User: The target is a DUF3887 domain-containing protein from Acidithiobacillus.

Target sequence: MLKRALIILLCSTAAPLFQNAWADSAKQCVVTAPGNTQKQFDRLMTALVHQDFKLWIKNADAQFTTAASAQSFQEMATSLDQKLGLQKHWTANYVTTLNEGKYQSGIWRLSMANGQQVLIQVTFAYNKVAGFHVL

Starting binder: MEPALRVRFDLRGDDLDELRRKIEEARREAREIARRKGLDVGMAYFTPLSDDVYRAIFWLDPA

Predicted structure:
Amino acid sequence: MLKRALIILLCSTAAPLFQNAWADSAKQCVVTAPGNTQKQFDRLMTALVHQDFKLWIKNADAQFTTAASAQSFQEMATSLDQKLGLQKHWTANYVTTLNEGKYQSGIWRLSMANGQQVLIQVTFAYNKVAGFHVL
Amino acid sequence: MEPALRVRFDLRGDDLDELRRKIEEARREAREIARRKGLDVGMAYFTPLSDDVYRAIFWLDPA
């Protein structure tokens, strides 16, 4: 009984439209990315797949934008596609959030068509992309 | 999916122009290391460590 109360609030199922399904869904929760970070991660992955540098830096921190260049981005996007097969079907699942000072990082796991799995870390400063790292 | 070598630079810069110059210098050094070892620079990743330190990591892959 008390263990259900312990895990109830880890899942953000806030839609009123689902109140009739409350009893059966309470036992399984999936951690979702906080705030806008999932949309920002999705934008970055879309930019990589399409090799779209403007989309890559669209809502990025000034240091991130300064570190990025169209040439460097194109080299990275090409190399990642060669290593992972980004043009084929893949999925990404949010894993967790890490906090360090003013920086918040999200970790996503990519699952590739060939069976490879890779962890991606995206670092945010406030609500802007400040870093990207293949772990 | 591991590179043959990772080259890491922790770049301290007070402004964006200094950061840009240090990134270009780091990339040049990474390419020279790659050339000497018969590798290519495949990918570069960047992440902040603090307000004024930015980490650059270059993955060097077999040619």

Reply: All structures and binding changes here are a model's predictions, not measurements.

User: What does Arg27Ala/Arg31Thr/Tyr45Lys/Pro48Ile do to the binder?

Reply: Predicted binding is greatly reduced, with no reliable placement of the binder. On its second strand, Tyr45 lies against target Met76, Phe132, His133 and Val134, and Pro48 against target Tyr103, Thr123 and Ala130, while both arginines make little contact. A charged lysine probably suits that largely nonpolar surface poorly, though no mutation is isolated.

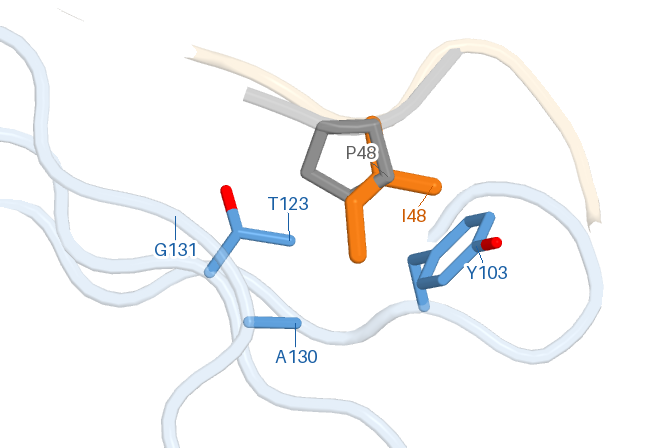
Pro48Ile is overlaid on the starting pose, old side chain gray and new orange, with target Tyr103, Thr123, Ala130 and Gly131 in blue. The close-ups each come from a single predicted structure, whose polar contacts are dashed; the discussion ignores those that don't recur across predictions.

User: What about Phe46Ile/Tyr54Phe?

Reply: Computed binding drops sharply. Both original rings touch target Ala67; binder Phe46 also pairs backbones with target Phe132, and Tyr54 hydrogen-bonds to target Ala130's backbone. Losing the ring at 46 or the hydroxyl at 54 could matter, but the new pose is too uncertain to tell.

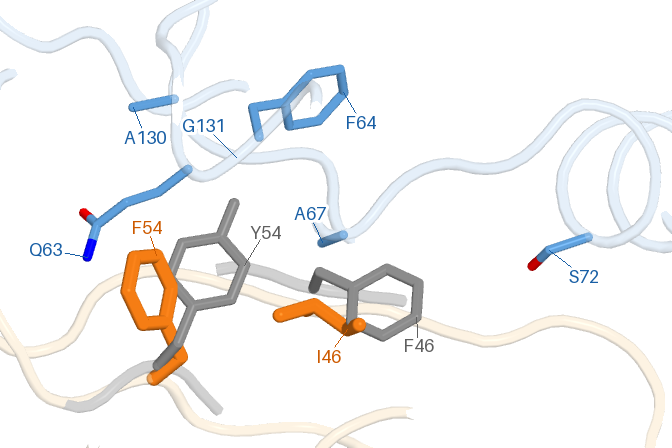
Phe46Ile/Tyr54Phe is overlaid on the starting pose near target Gln63, Ala67 and Ala130.

User: And Arg20Tyr alone?

Reply: It is predicted to weaken binding severely, leaving no dependable pose. Arg20, on the binder's first helix, rests against target Thr66. A rigid ring may fit there less well than a flexible charged chain.

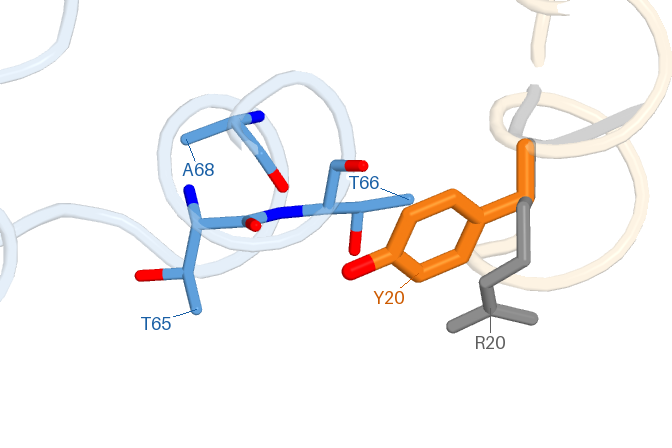
Arg20Tyr is overlaid on the starting pose beside target Thr65, Thr66 and Ala68.

User: How does Arg27Glu/Tyr45Phe fare?

Reply: Predicted binding is greatly improved, and this design replaces the start as the reference. Binder position 27 gives up its faint contact with target Ala67 and Ser72. Phe45 keeps the tyrosine's target neighbours, Met76, Phe132, His133 and Val134, plausibly without the cost of burying a hydroxyl.

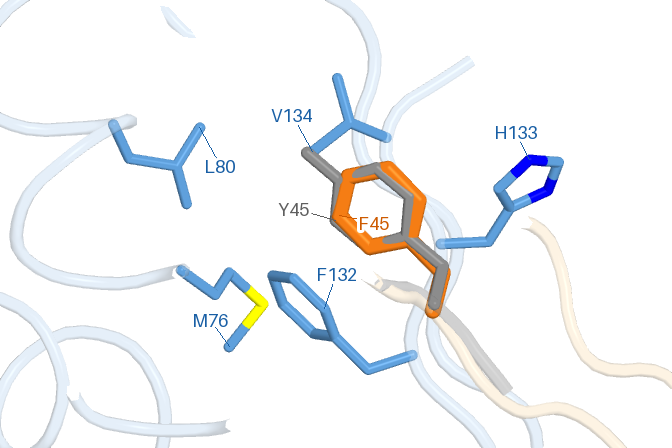
Tyr45Phe is shown among target Met76, Leu80, Phe132, His133 and Val134.

User: What happens with Phe45Ile/Phe46Leu/Thr47Leu/Trp59Asn?

Reply: Computed binding goes far down, and the pose becomes uncertain. The binder loses the rings at 45 and 46, the Thr47 hydroxyl that bonds to target Thr123, and the Trp59 ring against target Val134. Smaller side chains probably cover these surfaces less fully.

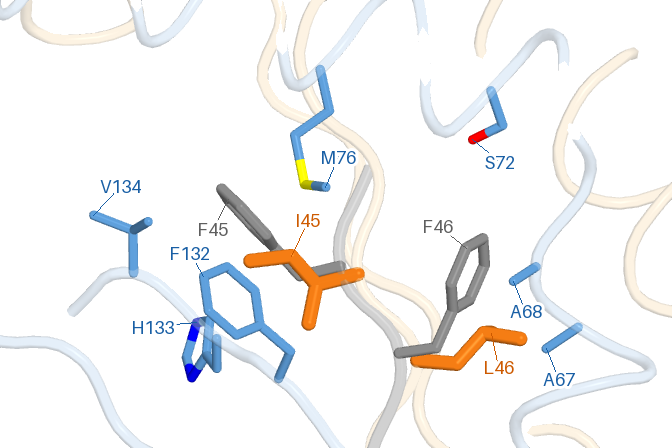
Phe45Ile/Phe46Leu is overlaid on the reference pose near target Ala67, Met76 and Phe132.

User: And Leu16Phe/Leu19Ala/Glu27Leu/Met43His?

Reply: This set is predicted to diminish binding greatly, with no trustworthy pose. In the reference, binder Leu16 and Leu19 cover target Ala62, Gln63 and Thr66, Glu27 has no lasting contact, and Met43 lies along target Met76, Ser79, Leu80 and Lys83. Reshaping the leucine pair or substituting a more polar histidine could spoil the fit against these helices.

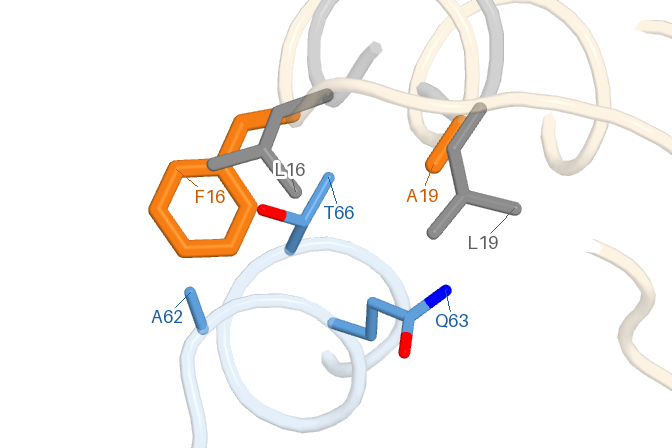
Leu16Phe/Leu19Ala is overlaid on the reference pose beside target Ala62, Gln63 and Thr66.

User: What does Ser50Ile/Tyr54Asn do?

Reply: Predicted binding is essentially unchanged, so the reference stays. Ile50 loses the backbone hydrogen bond to target Tyr103, Asn54 only grazes target Gln63, and binder Asp51 loses its salt bridge to target Lys102. Binder Phe46 gains contact with target Gln63 and Phe64, which may compensate.

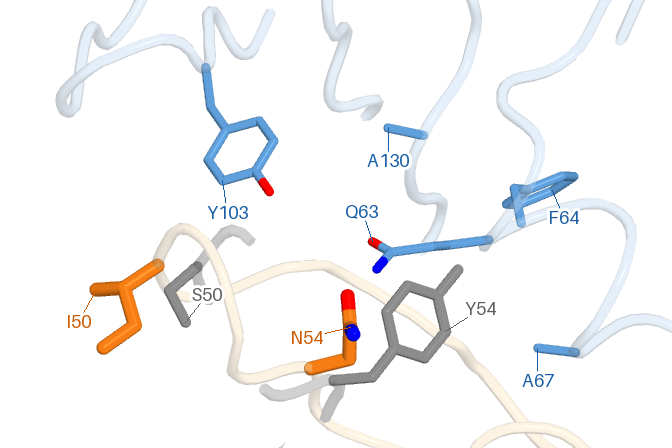
Ser50Ile/Tyr54Asn is shown with target Gln63, Phe64, Tyr103 and Ala130.

User: How about Met43Asn/Phe46Thr/Thr47Met/Tyr54Asn?

Reply: Computed binding falls steeply, and the model cannot settle on a pose. Since Asn54 is tolerated in the previous design, suspicion falls on the second-strand mutations. Short, polar Asn43 and Thr46 probably cannot replace the nonpolar contacts with target Met76, Leu80 and Ala67.

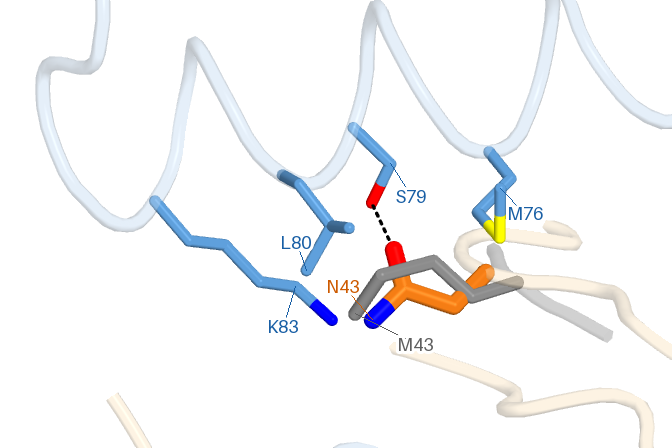
Met43Asn is shown with target Met76, Ser79, Leu80 and Lys83.

User: And Leu16Pro/Thr47Met/Ser50Asp/Ile57Val?

Reply: Predicted binding is reduced. Pro16 gives up target Ala62 and Gln63 and may disturb the binder's helix. Met47 trades a hydrogen bond to target Thr123 for contact with target His133, which the shorter Val57 no longer holds. Asp50 keeps the backbone bond to target Tyr103.

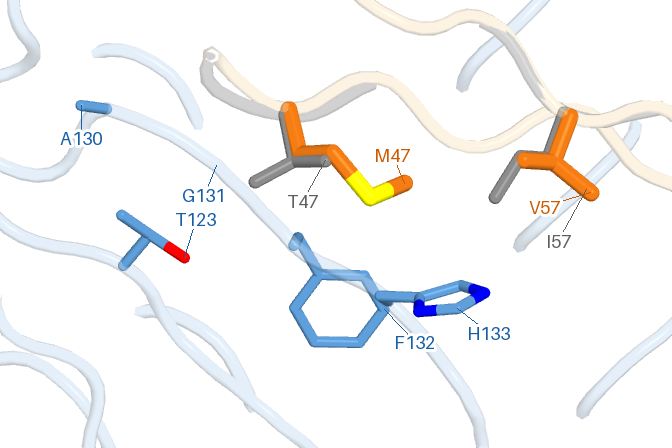
Thr47Met/Ile57Val is shown near target Thr123, Phe132 and His133.

User: What does Phe45Tyr do by itself?

Reply: Restoring tyrosine is predicted to weaken binding greatly, leaving no reliable pose. This points to Phe45 as key to the earlier gain, since Glu27 remains. The target pocket around Met76, Phe132 and Val134 apparently has no good place for a hydroxyl.

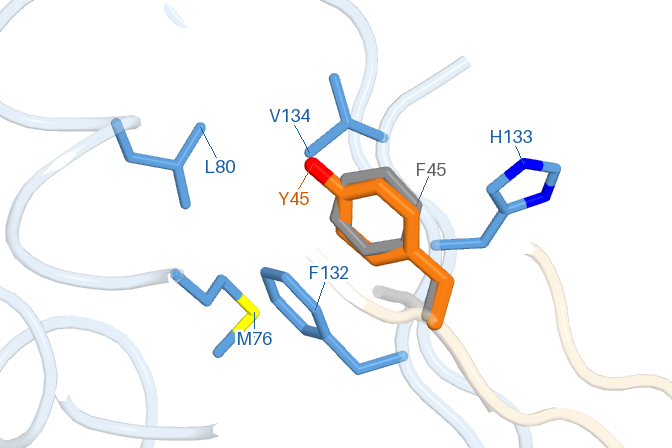
Phe45Tyr is shown among target Met76, Leu80, Phe132, His133 and Val134.

User: What about Leu19Met/Arg31Ala/Phe46Tyr/Asp61Pro?

Reply: Computed binding goes down sharply, and the binder's placement is uncertain. Two salt bridges become impossible: binder Arg31 with target Glu75, and binder Asp61 with target Lys83. Proline may also distort the third strand, and the effects of Met19 and Tyr46 cannot be separated from these.

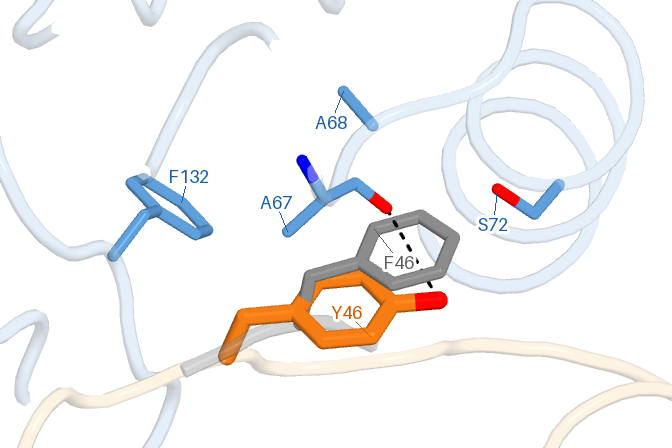
Phe46Tyr is shown with target Ala67, Ala68, Ser72 and Phe132.

User: And Ala44Val?

Reply: It is predicted to boost binding and joins the reference. The contacts do not explain why: either residue just brushes target Ser72 and Met76, and binder Thr47 loses its bond to target Thr123. Valine's preference for strands may steady the segment carrying binder Met43 and Phe45.

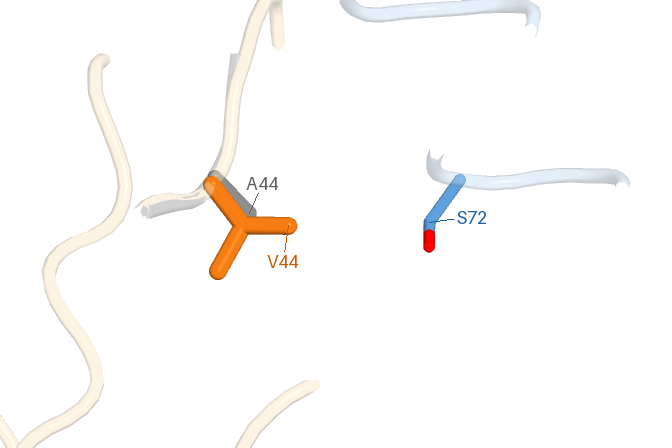
Ala44Val is shown beside target Ser72.

User: How does Ile23Val/Asp40Arg/Gly42Ala/Ile57Glu compare?

Reply: Computed binding goes up, making this the reference. Arg40 and the Ala42 backbone gain hydrogen bonds to target Ser79, and Glu57 replaces nonpolar contact with a hydrogen bond to target His133. Val23 still touches target Ala67. The added polar contacts probably help, though no single mutation can take the credit.

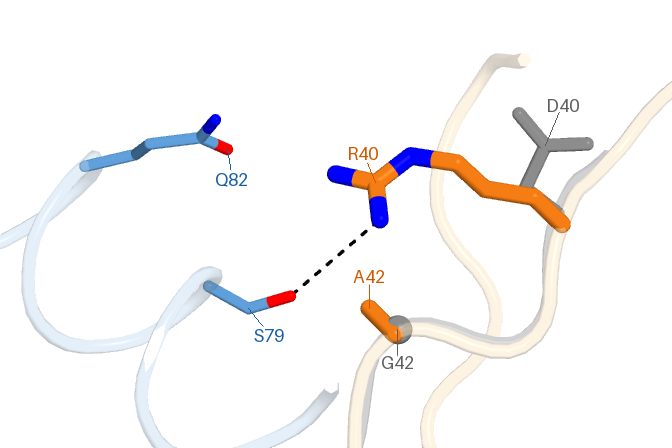
Asp40Arg/Gly42Ala is shown with target Ser79 and Gln82.

User: What happens with Leu16Arg/Phe46Tyr?

Reply: Predicted binding is about the same, and neither mutation is kept. Tyr46 preserves the phenylalanine's contacts and adds a hydrogen bond to target Ala67's backbone. Arg16 keeps target Thr66 but loses Ala62 and Gln63, while binder Arg40 releases target Ser79. Gains and losses may cancel.

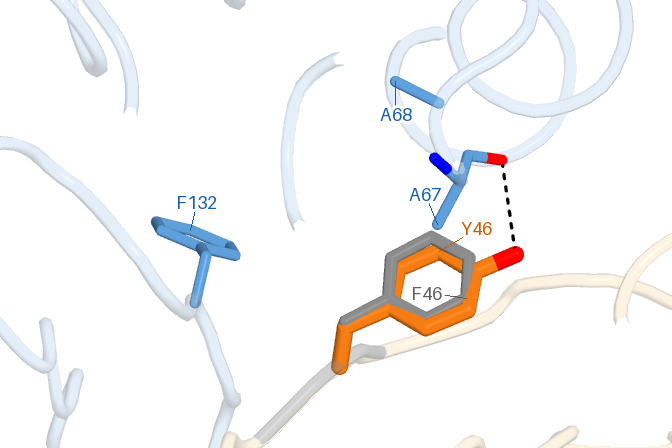
Phe46Tyr is shown beside target Ala67, Ala68 and Phe132.

User: And Met1Glu/Leu19Ala/Tyr54Arg/Glu57Met?

Reply: This design is predicted to diminish binding greatly. Glu1 loses target Leu84 and Val134, Ala19 hardly reaches target Gln63, Arg54 loses bonds to the target backbone at Phe64 and Ala130, and Met57 cannot keep the bond to target His133. New hydrogen bonds from Glu1 to target Gln116 and Arg54 to target Gln63 seem insufficient compensation.

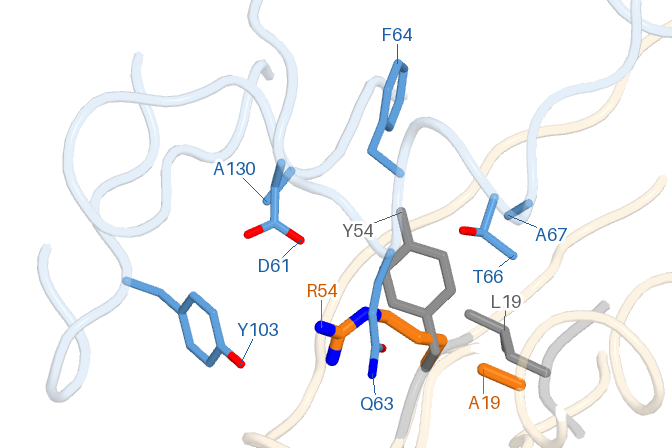
Leu19Ala/Tyr54Arg is shown with target Gln63, Phe64, Thr66 and Ala130.

User: What about Val23Trp/Leu49Trp/Ser50Leu/Trp59Ile?

Reply: Predicted binding is much reduced, despite added contacts from binder Phe46 and Thr47. Trp23 still meets target Ala67, but its bulk may shift the helix, as binder Leu19 leaves target Thr66. Trp49 makes little contact, Leu50 loses the bond to target Tyr103, and Ile59 falls short of target Val134.

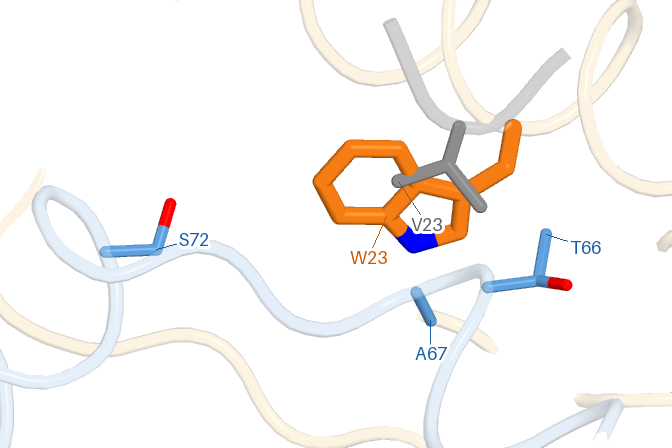
Val23Trp is shown near target Thr66, Ala67 and Ser72.

User: Which design ranks best overall?

Reply: The one carrying Ile23Val/Arg27Glu/Asp40Arg/Gly42Ala/Ala44Val/Tyr45Phe/Ile57Glu, whose interface is confidently modelled and whose predicted binding is greatly improved over the start.

Its sequence: MEPALRVRFDLRGDDLDELRRKVEEAEREAREIARRKGLRVAMVFFTPLSDDVYRAEFWLDPA

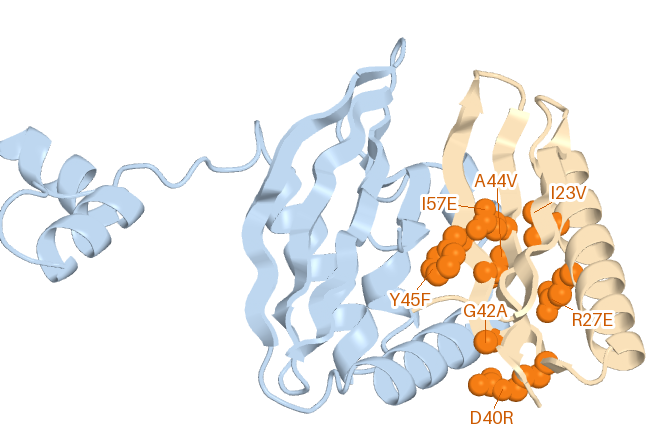
The whole complex shows the target in pale blue and the binder in pale orange, with side chains that differ from the start as orange spheres.

User: What does this target want from a binder?

Reply: The predictions favor a nonpolar second strand paired with target Phe132. The clearest preference is phenylalanine at binder position 45, supported by valine at 44. Grouped mutations suggest keeping Met43 against target Met76 and Leu80, an aromatic ring at 46, Trp59 against target Val134, and Leu19 against target Gln63 and Thr66.

Around that core, they favor polar links, though none is tested alone: binder Arg40 and the Ala42 backbone to target Ser79, Glu57 to target His133, Arg31 to target Glu75, and Asp61 to target Lys83. Binder positions 16, 50 and 54 tolerate some change.

The predictions argue most directly against tyrosine at binder position 45 or in place of Arg20. Less certainly, they disfavor short polar residues at 43, 46 and 59, a bulky ring at 23, and proline in the contacting helix or strands.